Client: The target is myocilin, with this sequence: MRDPKAAYPYTQETTWRIDTVGTDVRQVFEYDLISQFLRGYPSKVHVLPRPLESTGAVVYQGSLYFQGEESRTVIRYELRTETLKAEKEIPGAGYHGQFPYSWGGYTDIDLAVDETGLWVIYSTEAAKGAIVLSKLNPENLELEQTWETNIRKQSVANAFIICSTLYTISSYSLPDATVNFAYDTGTGSSKALTVPFKNRYKYSSMIDYNPLEKKLFAWDNFNMVTYDIKLSQM

The starting minibinder is: SSSGRLDVTPKESIPMYTKEETERLARRVAAEVDALFEAGNTEAQVIRKVFDEFGSGPNVAKALGDAIKAWQARARQ

Consultant: All structures and binding effects here are computed rather than measured, so they may be mistaken.

Client: What does P10R do to the starting binder?

Consultant: It reduces predicted binding. Pro10, in the binder's strand, rests against target Lys198 and Tyr227. The mutant cannot be placed reliably, so its contacts are unknown, but a long, charged arginine may suit that spot beside a lysine less well than a compact ring. The starting design remains the current lead.

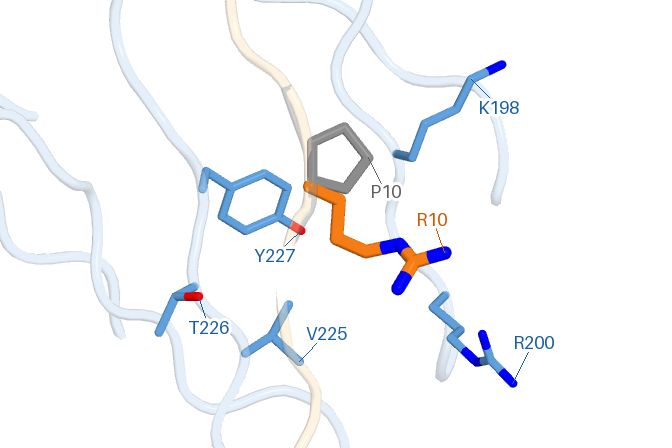
P10R is shown near target Lys198, Arg200 and Tyr227, with the old side chain gray, the new one orange and target residues blue. Throughout, dashed lines are the polar contacts of just the one model drawn; the text follows the consensus of the predictions, so the two can differ.

Client: How about I14M/Y17W?

Consultant: Predicted binding is essentially unchanged, and the pair is not kept. In the strand, Met14 preserves isoleucine's contact with target Leu38 and its backbone hydrogen bond to Met224, and adds packing against Met224. In the following loop, Trp17 still lies against target Trp219 and Phe222, but trades tyrosine's hydrogen bond to Asp19 for contact with Val21. Binder Ser13 also gains a hydrogen bond to target Tyr201, and binder Lys62 reaches Phe222. The gains and losses may offset each other.

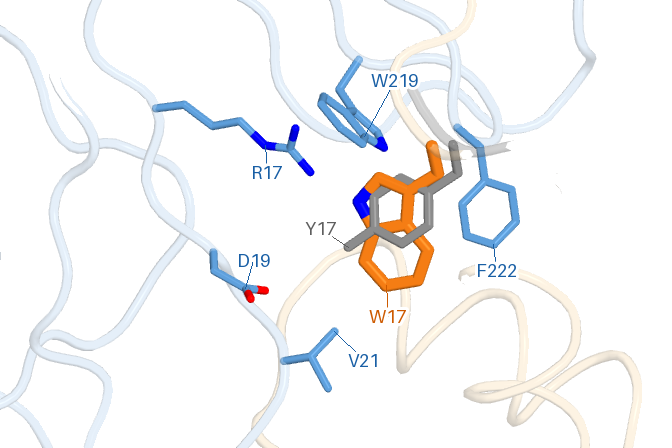
Y17W is shown with target Asp19, Val21, Trp219 and Phe222.

Client: And R5L, in the loop before the strand?

Consultant: That change is predicted to be neutral, so Arg5 stays. Either residue forms a backbone hydrogen bond with target Ser232, which may explain the tolerance. Leucine adds packing against Ser232, and binder Leu6 picks up target Val195, to no evident advantage.

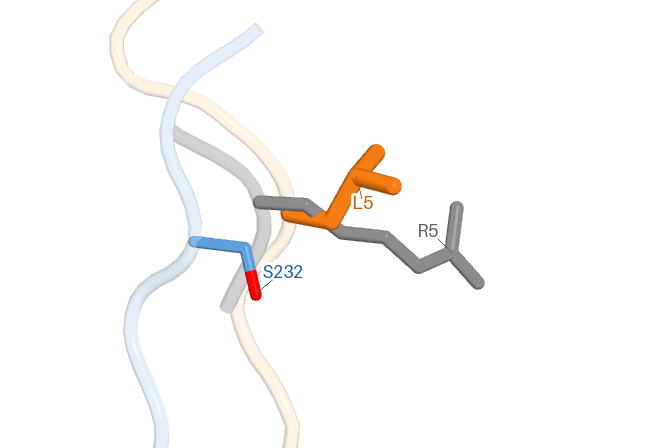
R5L is shown beside target Ser232.

Client: What happens with P10R/P58D?

Consultant: This mutant is a far poorer predicted binder and is dropped. Besides replacing Pro10, it removes Pro58 in the binder's third helix, which nestles among target Thr55, Trp103, Ser205 and Trp219. No dependable model of the new complex emerges. Since the pair fares worse than P10R alone, aspartate probably adds harm, perhaps by putting a charge into a partly aromatic pocket.

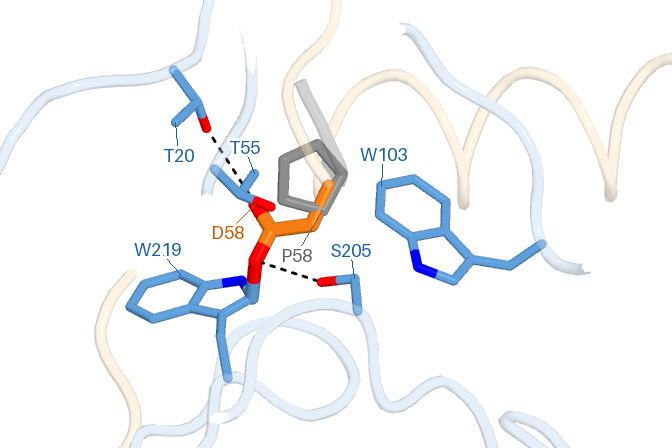
P58D is shown among target Thr55, Trp103, Ser205 and Trp219.

Client: What is the prediction for S13P/A61G?

Consultant: The pair is predicted to be deleterious and is set aside. In the current lead, strand residue Ser13 hydrogen-bonds to target Arg200 and touches Tyr201, while Ala61 in the third helix meets target Trp103. The mutant's placement is uncertain. Proline lacks serine's hydroxyl and can distort a strand, and glycine can loosen a helix, so either could be responsible.

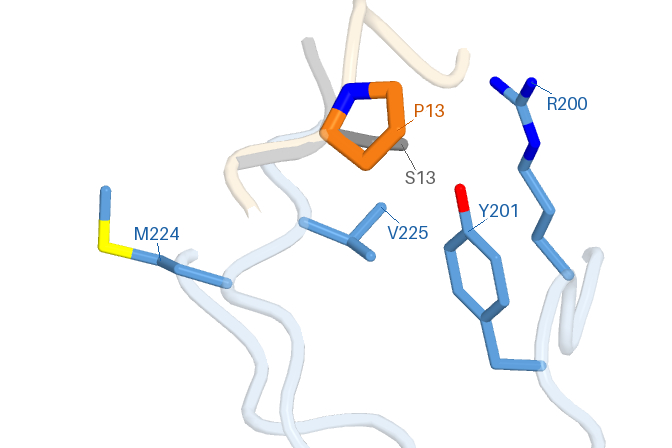
S13P is shown with target Arg200, Tyr201, Met224 and Val225.

Client: How does V8S/E12S compare?

Consultant: Predicted binding is reduced, so neither strand change is kept. Binder Val8 sits against target Phe197, Tyr227 and Ile229, whereas binder Glu12 holds target Thr226 through its backbone. There is no trustworthy arrangement for the mutant. A small polar serine would plausibly cover valine's hydrophobic patch poorly, though this pair cannot separate the two effects.

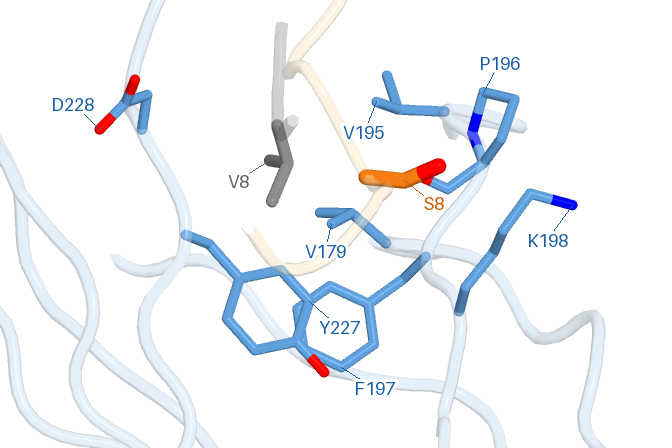
V8S is shown near target Val179, Phe197 and Tyr227.

Client: What about K62G, in the third helix?

Consultant: It is predicted to be neutral, and Lys62 stays. Lysine leans on target Tyr203, which glycine hardly reaches, and binder Pro58 loses contact with target Trp103. Meanwhile binder Leu25 meets target Phe222, and binder Arg48 gains a backbone hydrogen bond to target Tyr106, possibly compensating.

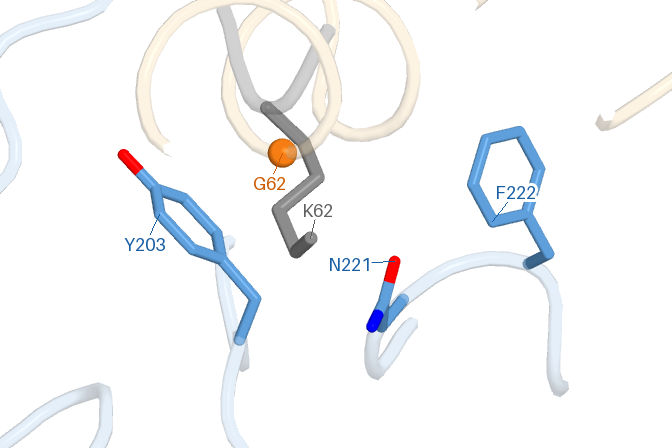
K62G is shown with target Tyr203, Asn221 and Phe222.

Client: And V8R?

Consultant: It gives a poorer predicted binder, so Val8 is retained. Valine's contacts with target Phe197, Tyr227 and Ile229 have no reliably modelled counterpart in the mutant. Together with the serine-containing mutant, this suggests that the patch prefers a compact hydrophobic side chain to a polar or charged one.

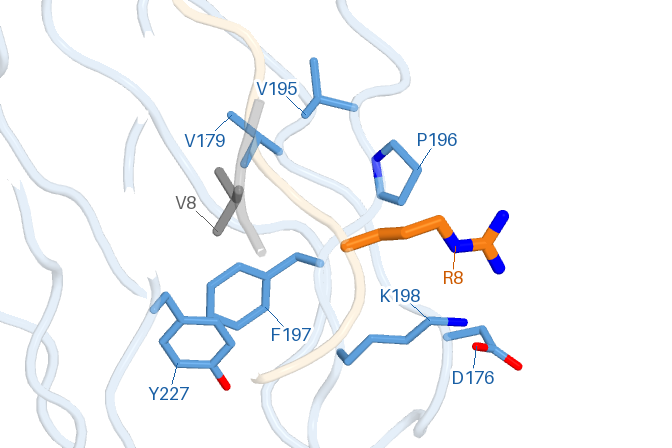
V8R, laid onto the current lead's pose, is shown near target Val179, Phe197 and Tyr227.

Client: What does Y17W/T22I do?

Consultant: Predicted binding is greatly improved, and this mutant becomes the current lead. Binder Trp17 again gives up the hydrogen bond to target Asp19 and lies against Val21, Trp219 and Phe222. Ile22, in the binder's first helix, touches target Phe222 as threonine does, and binder Lys62 reaches that ring too. Isoleucine offers a larger, wholly nonpolar surface that should suit an aromatic neighbour. Since Y17W is neutral alongside I14M, Ile22 or its pairing with Trp17 may matter, but neither change appears alone.

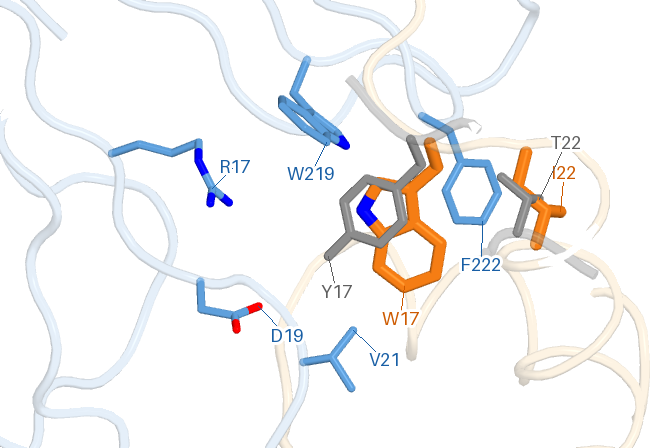
Y17W/T22I is shown with target Asp19, Val21, Trp219 and Phe222.

Client: On that background, how does R5M/M16K fare?

Consultant: It is predicted to be deleterious, so the current lead stands. Binder Met5 keeps the backbone bond to target Ser232. In the loop after the strand, binder Met16 fits among target Phe37, Trp219, Asn223 and Met224. Lysine keeps the Trp219 contact and the backbone bond to target Phe222, but exchanges the other packing for a hydrogen bond to Phe37's backbone. That lost packing is a plausible cause, although the changes are not separated.

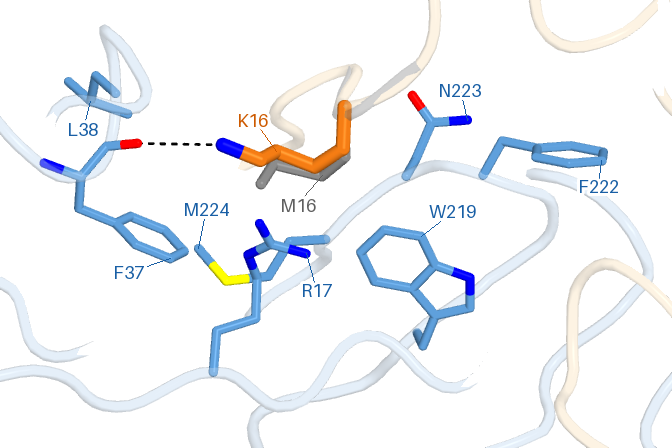
M16K is shown among target Phe37, Trp219, Phe222, Asn223 and Met224.

Client: What is expected from G65E?

Consultant: The change is predicted to be beneficial and joins the current lead. Gly65, in the binder's third helix, has no persistent contact with the target. Glutamate hydrogen-bonds to target Tyr172 and rests against both Tyr172 and Tyr203. Its reach and its ability to accept a hydrogen bond probably help, and replacing glycine may also steady the helix.

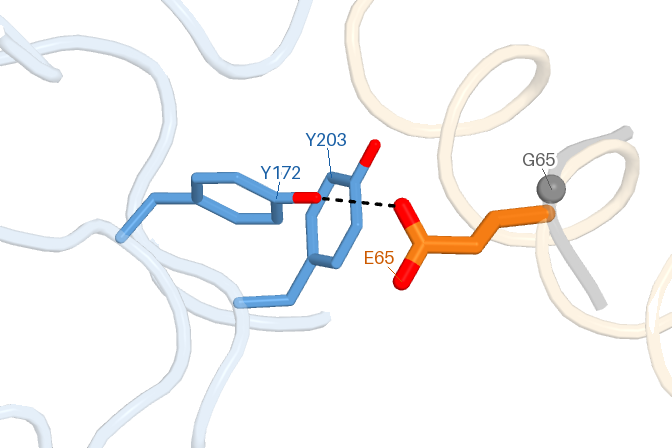
G65E is shown with target Tyr172 and Tyr203.

Client: And M16V?

Consultant: Predicted binding is reduced, so Met16 stays. Valine retains the contact with target Trp219 and the backbone bond to Phe222, but loses Phe37, Asn223 and Met224. Binder Glu65 also loses its packing against target Tyr172 and Tyr203. Hydrophobicity alone seems insufficient at position 16: valine is short and lysine is charged, while methionine is both long and nonpolar.

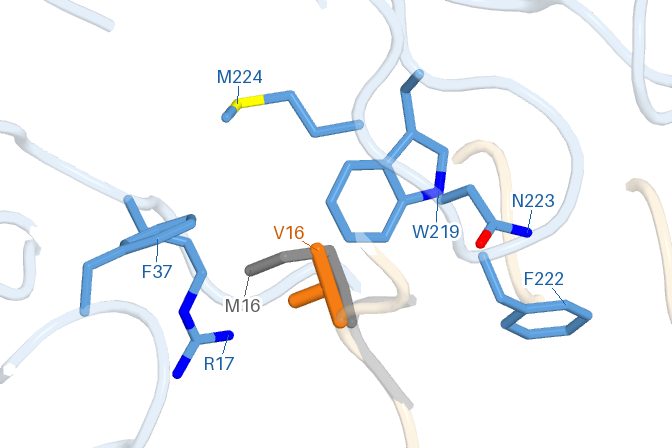
M16V is shown among target Phe37, Trp219, Asn223 and Met224.

Client: What about F54Y, in the second helix?

Consultant: It leaves predicted binding about the same and is not adopted here. Both residues make a backbone hydrogen bond with target Gly22, and the added hydroxyl finds no partner on the target.

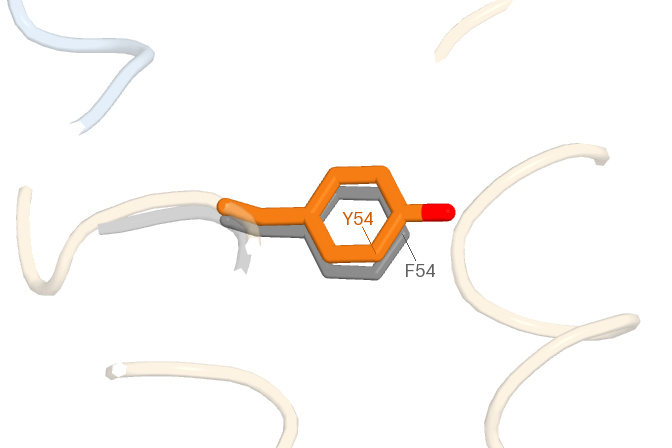
F54Y is shown with no target residue near enough to draw.

Client: How does S3T/I14M do?

Consultant: This pair is predicted to be neutral, leaving the current lead as it is. Ser3, in the binder's opening loop, has a backbone hydrogen bond to target Gln233, whereas Thr3 makes no lasting contact. Binder Met14 keeps isoleucine's contacts with target Leu38 and Met224, and binder Ser13 gains a hydrogen bond to target Tyr201. Both mutants carrying I14M suggest that either hydrophobic residue serves there.

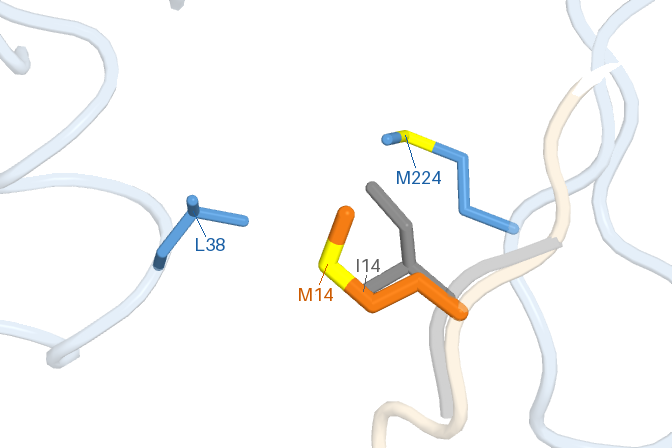
I14M is shown beside target Leu38 and Met224.

Client: What happens with F54Y/A63V?

Consultant: It is a better predicted binder and becomes the current lead. Binder Tyr54 keeps the backbone bond to target Gly22. In the third helix, Ala63 has no consistent target contact, but Val63 reaches target Phe222. Binder Arg5 also gains contact with target Met234. Because F54Y alone is neutral on the same background, valine probably supplies the benefit by adding nonpolar surface against Phe222.

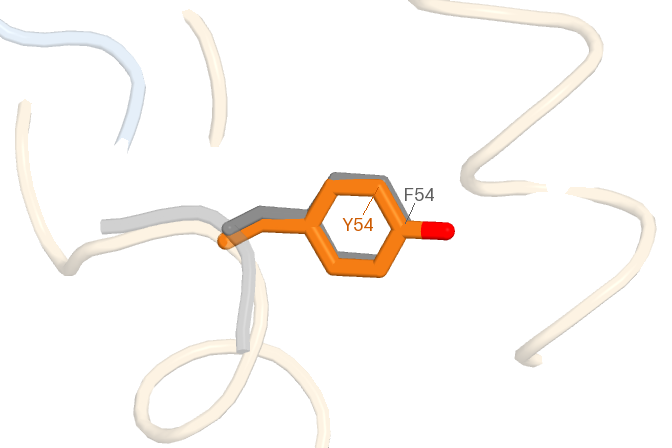
F54Y is shown alone, as no target residue lies close enough to draw.

Client: Which design ranks highest overall?

Consultant: The one carrying Y17W/T22I/F54Y/A63V/G65E, a far better predicted binder than the start, with a confidently modelled interface. Its sequence is: SSSGRLDVTPKESIPMWTKEEIERLARRVAAEVDALFEAGNTEAQVIRKVFDEYGSGPNVAKVLEDAIKAWQARARQ

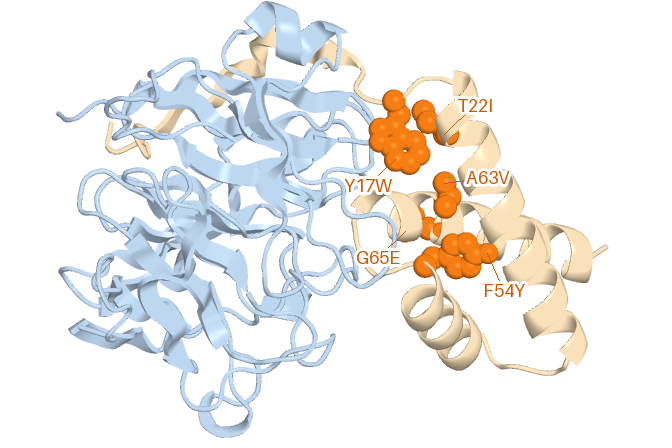
The whole complex is shown with myocilin pale blue, the binder pale orange and the side chains that differ from the start as orange spheres.

Client: What does this target want from a binder?

Consultant: The predictions favor a binder strand that pairs, backbone to backbone, with target Met224 through Lys230. Along it, they favor compact hydrophobic Val8 against target Phe197, Tyr227 and Ile229, Pro10 against Tyr227, and isoleucine or methionine at binder position 14 against target Leu38.

They also favor nonpolar coverage around target Trp219 and Phe222, supplied by the binder's long Met16, aromatic Trp17, compact Pro58 and branched Ile22 and Val63. The favored polar contacts include binder Ser13 with target Arg200, and binder Glu65 with target Tyr172.

Binder positions 5, 54 and 62 appear to tolerate the substitutions tried. The predictions argue against arginine at 8 or 10 and valine at 16. Less directly, from paired changes, they disfavor serine at 8, lysine at 16, aspartate at 58, and proline at 13 together with glycine at 61.